Editing a minibinder against a DUF4214 domain-containing protein

The target was a DUF4214 domain-containing protein from Acetobacteraceae.

Target sequence: MTPRASLLLQGSDEEVVEKLYLALLGRFPDEGGRLHYLARLSGGPGAREAALQEILDSEEARGRGTTLPPDRPGTAEEASLAHLALQVAALREELAALRARPEGAGPEIHGEMVALRLELEALRAELRESVGPQP

Starting minibinder: SIIRRFRRDVRRWRRNIRSLRRNKRAVLASFSRSPPFFPFFGGLPALLAQVEAVIDAQEEYIDEQEEIIDELEDLL

The predicted pose of the binder on its target:
Amino acid sequence: MTPRASLLLQGSDEEVVEKLYLALLGRFPDEGGRLHYLARLSGGPGAREAALQEILDSEEARGRGTTLPPDRPGTAEEASLAHLALQVAALREELAALRARPEGAGPEIHGEMVALRLELEALRAELRESVGPQP
Amino acid sequence: SIIRRFRRDVRRWRRNIRSLRRNKRAVLASFSRSPPFFPFFGGLPALLAQVEAVIDAQEEYIDEQEEIIDELEDLL
């Protein structure tokens, strides 16, 4: 369940941006998004509420079917605990996705590793056939 | 380039871990200052154990990826 607005909007600007992404988009913010919303939160009173509504109305949040429960006041302890739970959930999901990638069609880096190992094997075979100085 | 993107991802992952550790410390500090609210903090030990497990798993993954970067740089 998505934490209520009072819990998401408490803390430092960085904590708020992170909680908004985690709660509404189910992921950590990318560098561009982080910088964008940190700048937006510097815009004075109401900026945090505006950022929440903007992200909630985004195509990404709509595609997830994200909704907010009714709001009520919350303590700093409740906000910190909600933030921690959101971080753990998102990181576990990201790790599972990274480790589940198929080798032949997996992450760009894994496929590049396989290709590089094949190139290394070919190069070693060429060097064994050469008579010139060792590289 | 591929190595530049990879380094960007590693920096992002490390930032996320630092944020998690910072927040874990904030939760523990709050718990120390206030009497435990049993219904609210009933799952806290389990959550803290998950925090440690997730940090360990992500750091292990980062270490594996950094070794790959080092090998690629040595070849290029």

All structures and binding outcomes described here were predicted by computation, and none was measured.

Round 1 introduced V51A and A57I into the binder's second helix, and the variant outperformed the starting design in silico. Ala51 gave up most of the packing that valine had made with target Leu84 and Val88, while Ile57 settled against target Leu95 and Arg99, which alanine had hardly reached. Better coverage of Leu95 may have helped, but neither edit was tested alone. Both were carried forward in the running best.

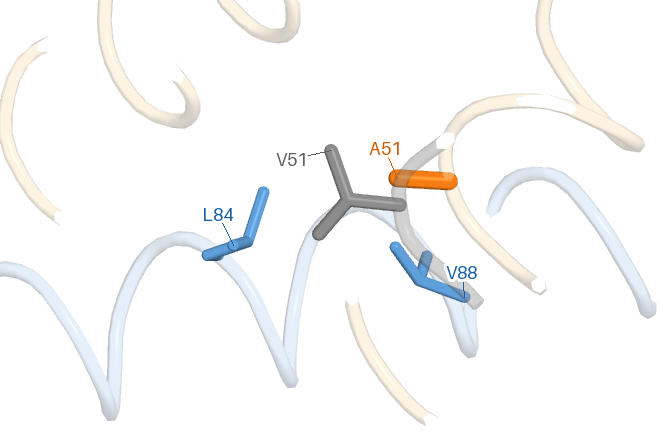
V51A beside target Leu84 and Val88, with the old side chain in gray, the new one in orange and target residues in blue. Throughout, dashed lines are the polar contacts of just the one model drawn; the text goes by what most predictions agree on, which may be fewer bonds.

Round 2 tried V54F and Y61W, also in the second helix. The modelled interaction became much weaker, and both were dropped. Phe54 still met target Leu91 but exchanged Arg92 for Leu95, while Trp61 lay against target Met113 instead of Leu95 and Leu98. One or both rings may have been too bulky for the existing fit.

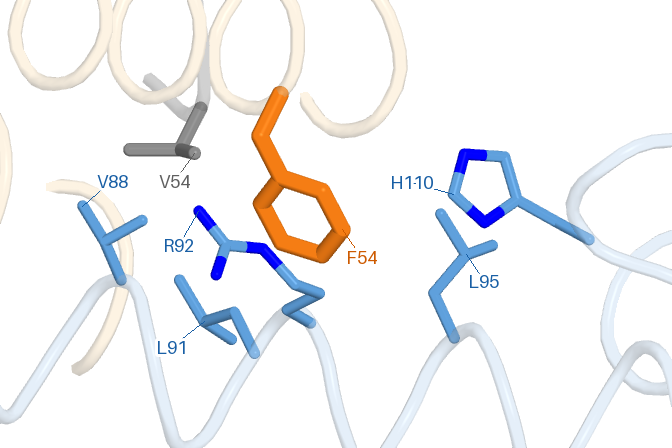
V54F with target Val88, Leu91, Arg92 and Leu95.

In round 3, Q58Y and E67R strengthened the modelled interaction and joined the running best. In the middle of the second helix, Tyr58 kept glutamine's packing with target Leu91 and Leu95, added packing with Glu94, and hydrogen-bonded to Glu94 and the Leu91 backbone. Arg67 replaced a glutamate with no regular partner and put a positive charge near target Arg117. Tyrosine, with its nonpolar ring and polar tip, seemed the likelier source of the gain, though the pairing left that unproven.

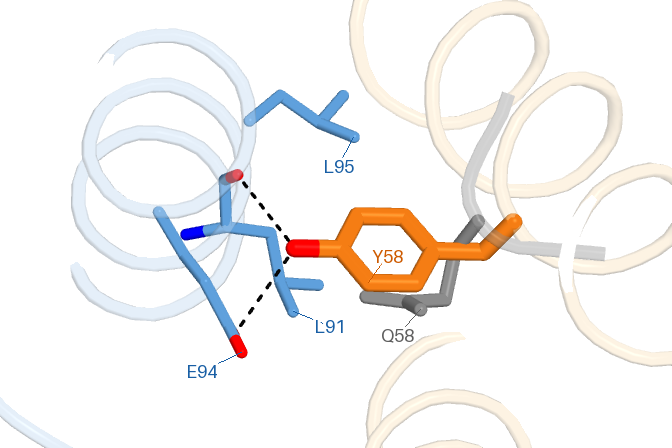
Q58Y with target Leu91, Glu94 and Leu95.

Round 4 combined N23L in the first helix with L75K near the end of the second, and underperformed by a wide margin in silico. Binder Asn23 had hydrogen-bonded to target Gln87 and the Ser80 backbone, which a leucine side chain cannot do. Binder Leu75 had rested against target Arg124 and Leu127. The variant could not be placed reliably on the target, so there were no new contacts to interpret. It was discarded.

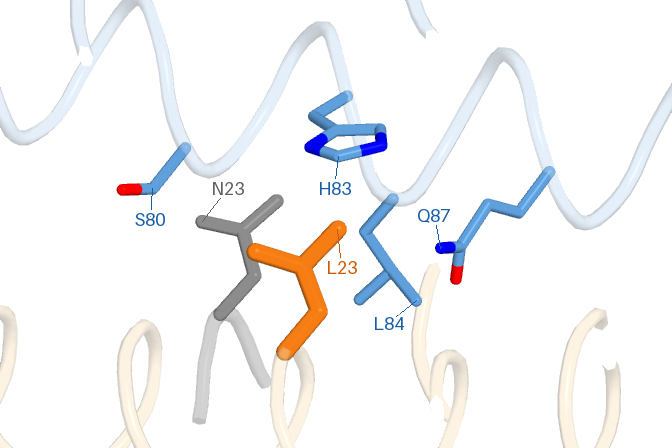
N23L with target Ser80, His83, Leu84 and Gln87.

With N23F and Y61T in round 5, the modelled interaction got weaker, and neither edit was kept. Phe23 lay against target Glu15, His83, Leu84 and Gln87, but without asparagine's hydrogen bonds. Thr61 retained target Met113 and lost Leu98 and Ile109, which tyrosine reached in the running best. Either the missing polar bonds or the shorter reach could have been responsible.

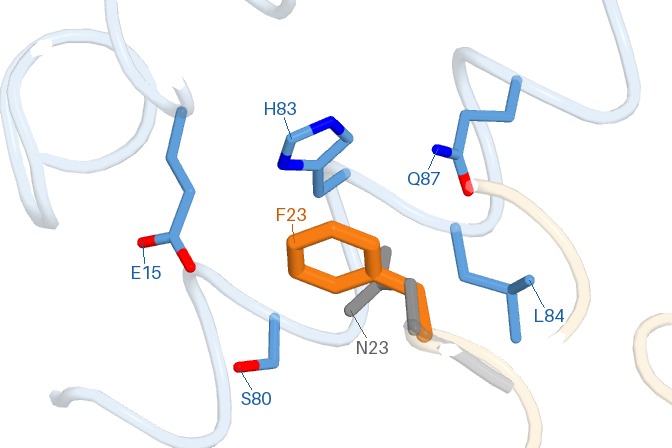
N23F with target Glu15, Ser80, His83, Leu84 and Gln87.

Round 6 placed I57W and L72Y on the second helix, leaving the modelled interaction about the same. Trp57 extended from target Leu95 to Leu98. Tyr72 left target Leu120 for Leu116 and Glu119, hydrogen-bonding to the latter. Meanwhile binder Glu71 lost its salt bridge to target Arg117, so gains and losses may have cancelled. The running best stood.

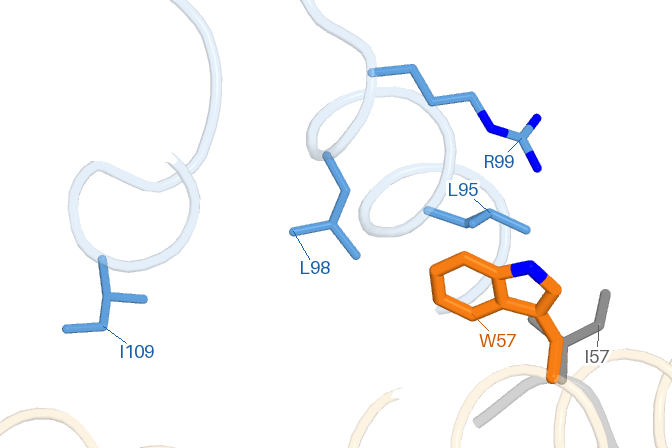
I57W with target Leu95, Leu98, Arg99 and Ile109.

Round 7 tested E71D alone, which performed on a par with the running best in silico and was not adopted. The shorter acid still touched target Leu120 and Arg124, and its salt bridge moved from Arg117 to Arg124. With arginines on either side, this part of the target apparently accepted a negative charge at either length.

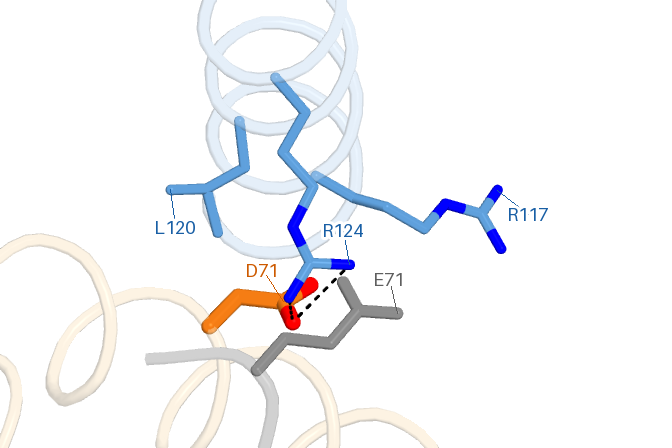
E71D with target Arg117, Leu120 and Arg124.

Round 8 brought V27P and Y58L. The modelled interaction weakened sharply, and the pair was rejected. Binder Val27 had fitted against target Ser80, Leu81 and Leu84, and proline, lacking a backbone amide hydrogen, could have distorted the first helix there. Leu58 could not supply tyrosine's hydrogen bonds to target Leu91 and Glu94. Without a dependable model of the new complex, both explanations remained inferences.

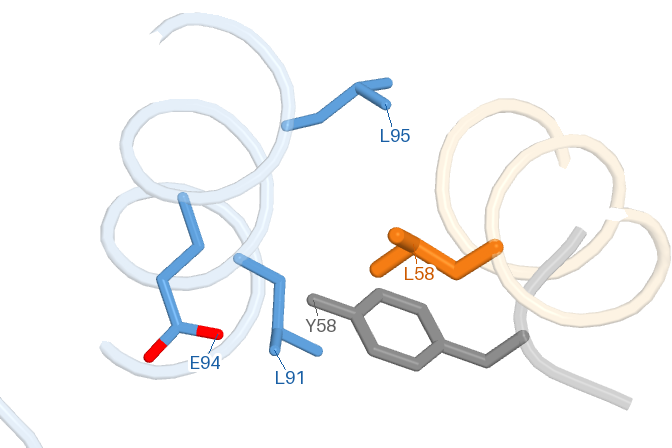
Y58L with target Leu91, Glu94 and Leu95.

Round 9 paired Y58L with L47G, underperformed heavily in silico, and was set aside. Again no trustworthy bound arrangement emerged. Glycine removed the side chain that had covered target Leu84, Ala85 and Val88, and it also tends to loosen helices. The recurrence of Y58L cast suspicion on that edit, but each of its companions could have been damaging alone.

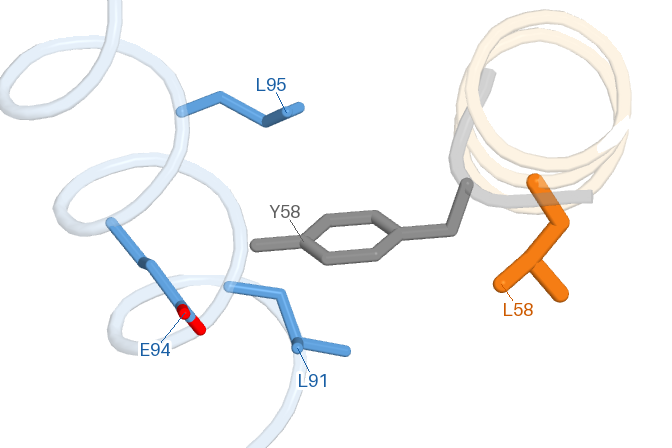
Y58L with target Leu91, Glu94 and Leu95, the variant superimposed on the earlier design's pose.

Round 10 made the single edit I68V, with little effect on the modelled interaction. Late in the second helix, Ile68 had packed against target Met113 and Leu116, whereas valine only grazed Met113. That packing therefore seemed to contribute little. The running best kept isoleucine.

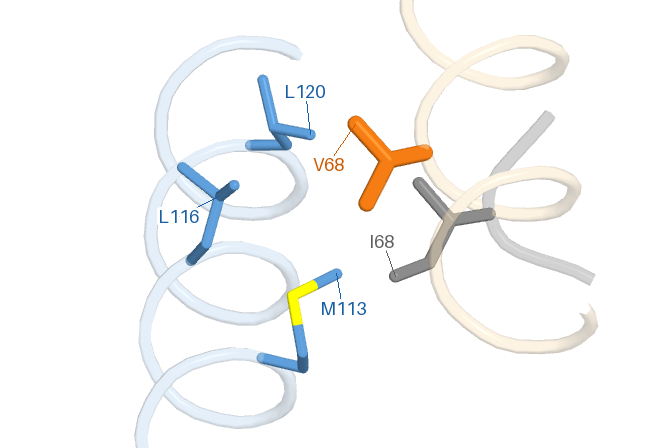
I68V with target Met113, Leu116 and Leu120.

In round 11, N16Y and I68L roughly matched the running best in silico and were not retained. Tyr16, in the first helix, kept contact with target Phe28 and added Leu91, while Leu68 added target Arg117. However, binder Tyr58 lost its hydrogen bond to target Glu94 and formed one to the Leu95 backbone. The extra contacts seemed to rearrange the interface without improving it.

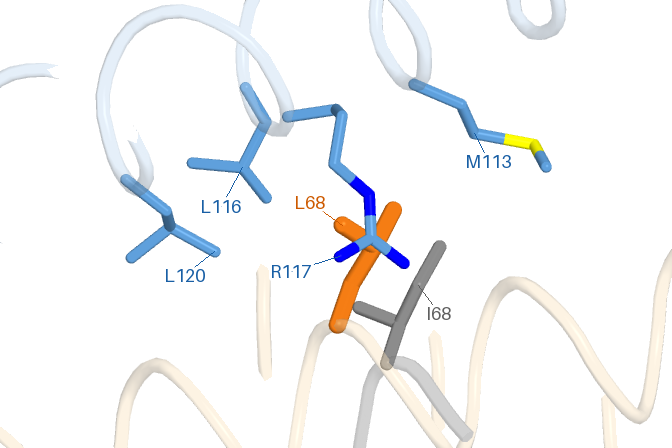
I68L with target Met113, Leu116, Arg117 and Leu120.

Round 12 tried F40Y in the loop between the helices and E60Q in the second helix. The modelled interaction was essentially unchanged. Tyr40 lost phenylalanine's contact with target Leu81, and Gln60 merely brushed target His110, where glutamate had had no steady partner. Neither position appeared to bear much load, and neither edit was kept.

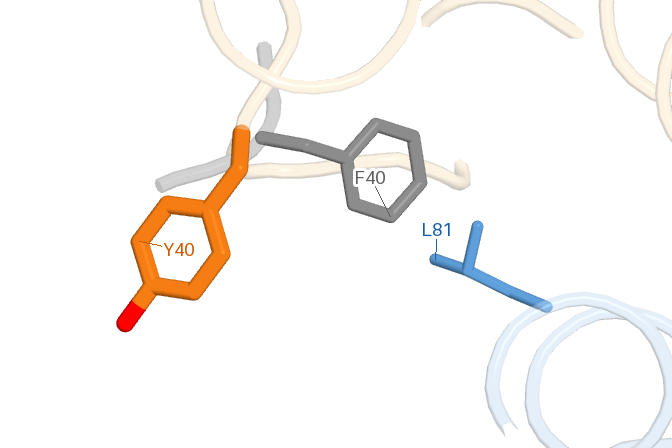
F40Y with target Leu81.

Round 13 tested R15H in the first helix and came out about level in silico. Histidine removed a positive charge from beside target Arg34 but made no lasting contact of its own. Relieving a likely repulsion might have been expected to help, and the contacts did not clearly explain why it did not. Binder Arg15 stayed.

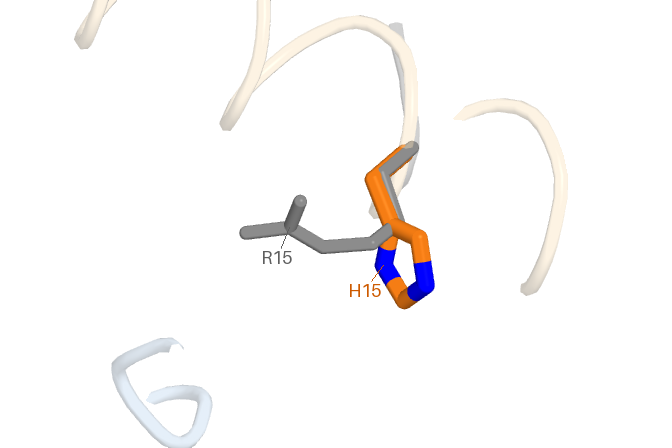
R15H with the old binder superimposed on the new pose and no target residue near enough to draw.

Round 14 combined N23D with A51M, and the modelled interaction became far weaker, so both were dropped. The variant had no convincing placement on the target. Aspartate resembles asparagine in shape but lacks the amide donor that had presumably bonded to the backbone of target Ser80. Methionine may also have crowded target Leu84 and Val88, which binder Ala51 had only skimmed.

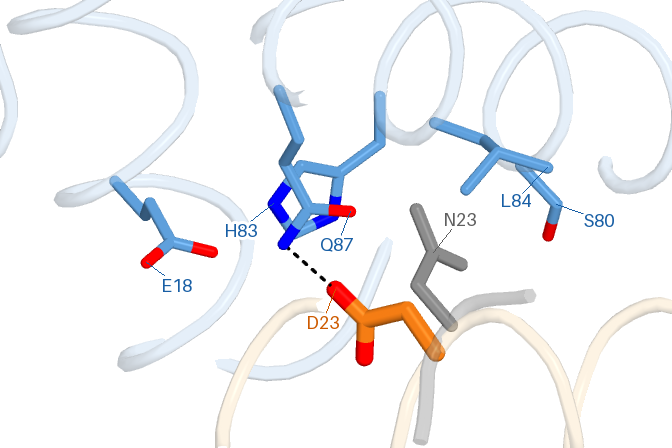
N23D with target Glu18, Ser80, His83, Leu84 and Gln87.

Round 15 introduced V54A and Y58F, which greatly underperformed in silico and were rejected. Phe58 preserved the ring's packing with target Leu91, Glu94 and Leu95 but lost tyrosine's hydrogen bonds. Ala54 kept target Leu91 and no longer reached Arg92. Removing so few atoms at such cost suggested that this central patch needed a precise fit, although the roles of the hydroxyl and the valine could not be separated.

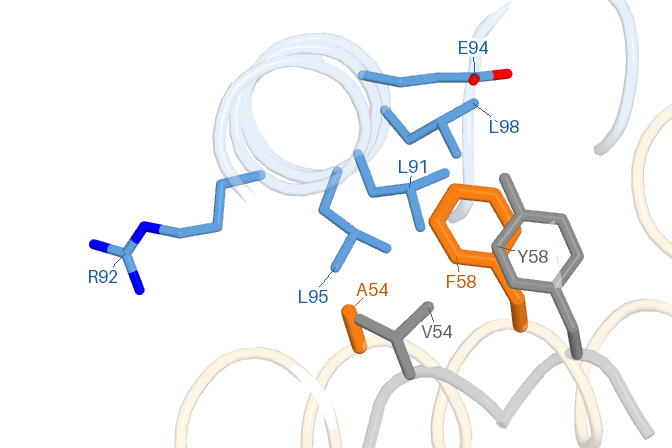
Y58F and V54A with target Leu91, Arg92, Glu94, Leu95 and Leu98.

With I68L and L75F in round 16, the modelled interaction held roughly steady, and the running best was unchanged. Leu68 traded target Met113 for Arg117 while keeping Leu116. Phe75 met target Leu123 in place of Arg124 and Leu127. This end of the second helix seemed able to accommodate several nonpolar shapes.

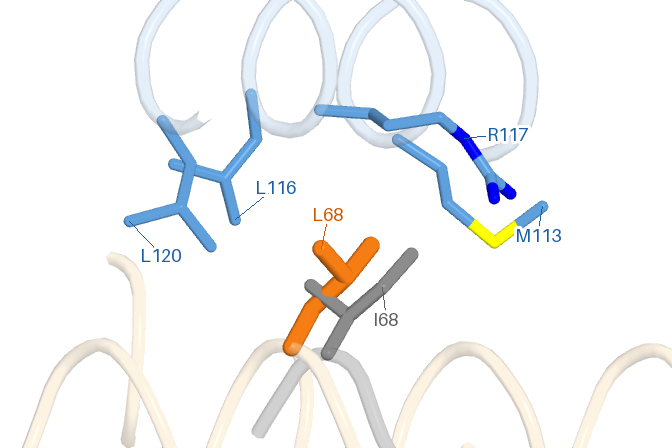
I68L beside target Met113, Leu116, Arg117 and Leu120.

Round 17 tested Y61I by itself. It underperformed severely in silico and was discarded. Binder Tyr61 had spanned target Leu98, Ile109 and Met113, and with isoleucine no reliable complex was predicted. A short, branched side chain probably could not replace that ring. Size alone was an incomplete explanation, however: the variant with the smaller threonine, alongside N23F, had suffered less, and the one with tryptophan, alongside V54F, had also fared very poorly.

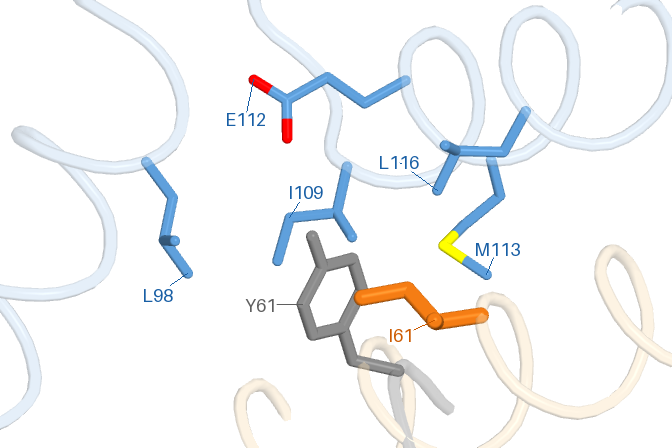
Y61I with target Leu98, Ile109, Glu112, Met113 and Leu116, the variant superimposed on the earlier design's pose.

Round 18 made the edit A26R in the first helix, and the modelled interaction got stronger. Alanine had made no consistent contact, whereas Arg26 formed a salt bridge with target Glu15 and lay against Ser80. In the binder's loop, Phe38 and Phe40 also gained contacts with target Leu81 and Met1, respectively. The long, positive side chain probably helped by reaching an acid that alanine could not. A26R entered the running best.

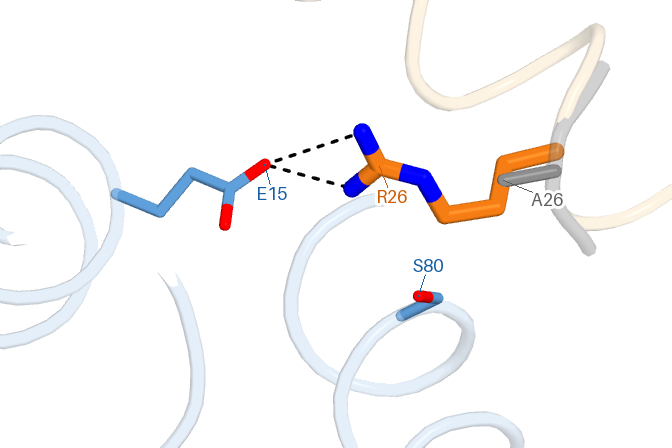
A26R with target Glu15 and Ser80.

Round 19 tried V27Y and Q65I, which made no appreciable difference in silico and were not carried forward. Tyr27 hydrogen-bonded to target Glu77 and kept Leu81, but surrendered valine's contacts with Ser80 and Leu84. Ile65 reached target Met113, which glutamine had not engaged, while binder Ser30 lost contact with target Glu77. The exchanges appeared to balance.

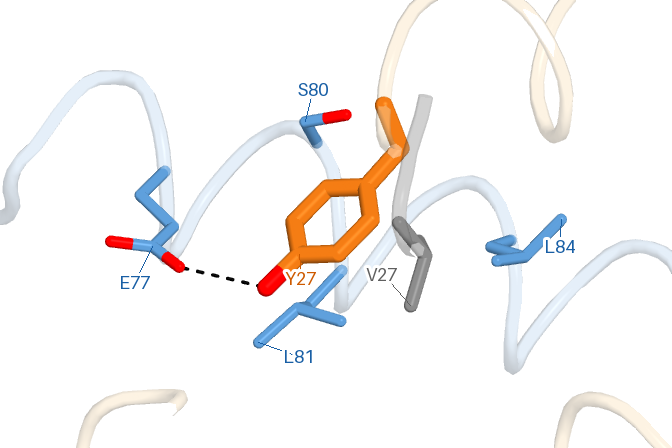
V27Y with target Glu77, Ser80, Leu81 and Leu84.

The best design overall was the one from round 18, carrying A26R, V51A, A57I, Q58Y and E67R. It far outperformed the starting design in silico, and its interface was predicted with confidence.

Final sequence: SIIRRFRRDVRRWRRNIRSLRRNKRRVLASFSRSPPFFPFFGGLPALLAQAEAVIDIYEEYIDEQERIIDELEDLL

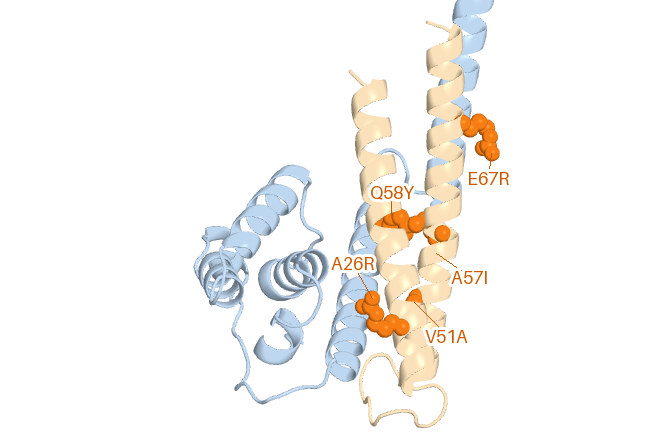
The whole final complex, with the target in pale blue, the binder in pale orange and the side chains that differ from the start as orange spheres.

The predictions favored a binder that covered the target's nonpolar stretch from Leu81 to Leu98 while satisfying the polar groups beside it. On the binder's second helix, that meant leucine at 47, a compact valine at 54 and tyrosines at 58 and 61. The case for Tyr61, whose ring met target Leu98 and Ile109, was the clearest because it rested on a lone edit. Tyr58 combined packing with hydrogen bonds to target Leu91 and Glu94, and every variant that replaced it did far worse, though always with a second edit present. A small residue at binder position 51 and a larger nonpolar one at 57 were favored as a pair.

On the binder's first helix, the predictions favored a long, positive side chain at 26 to pair with target Glu15 and, on the evidence of paired edits, a neutral amide at 23 to hydrogen-bond around target His83 and Gln87. Binder positions 15, 16, 40, 60, 65, 68, 71 and 72 tolerated the substitutions tried without benefit. The predictions argued against replacing either central tyrosine or Asn23, and against resizing Val54. Proline at 27, glycine at 47, methionine at 51 and lysine at 75 also warranted caution, although none was tested alone.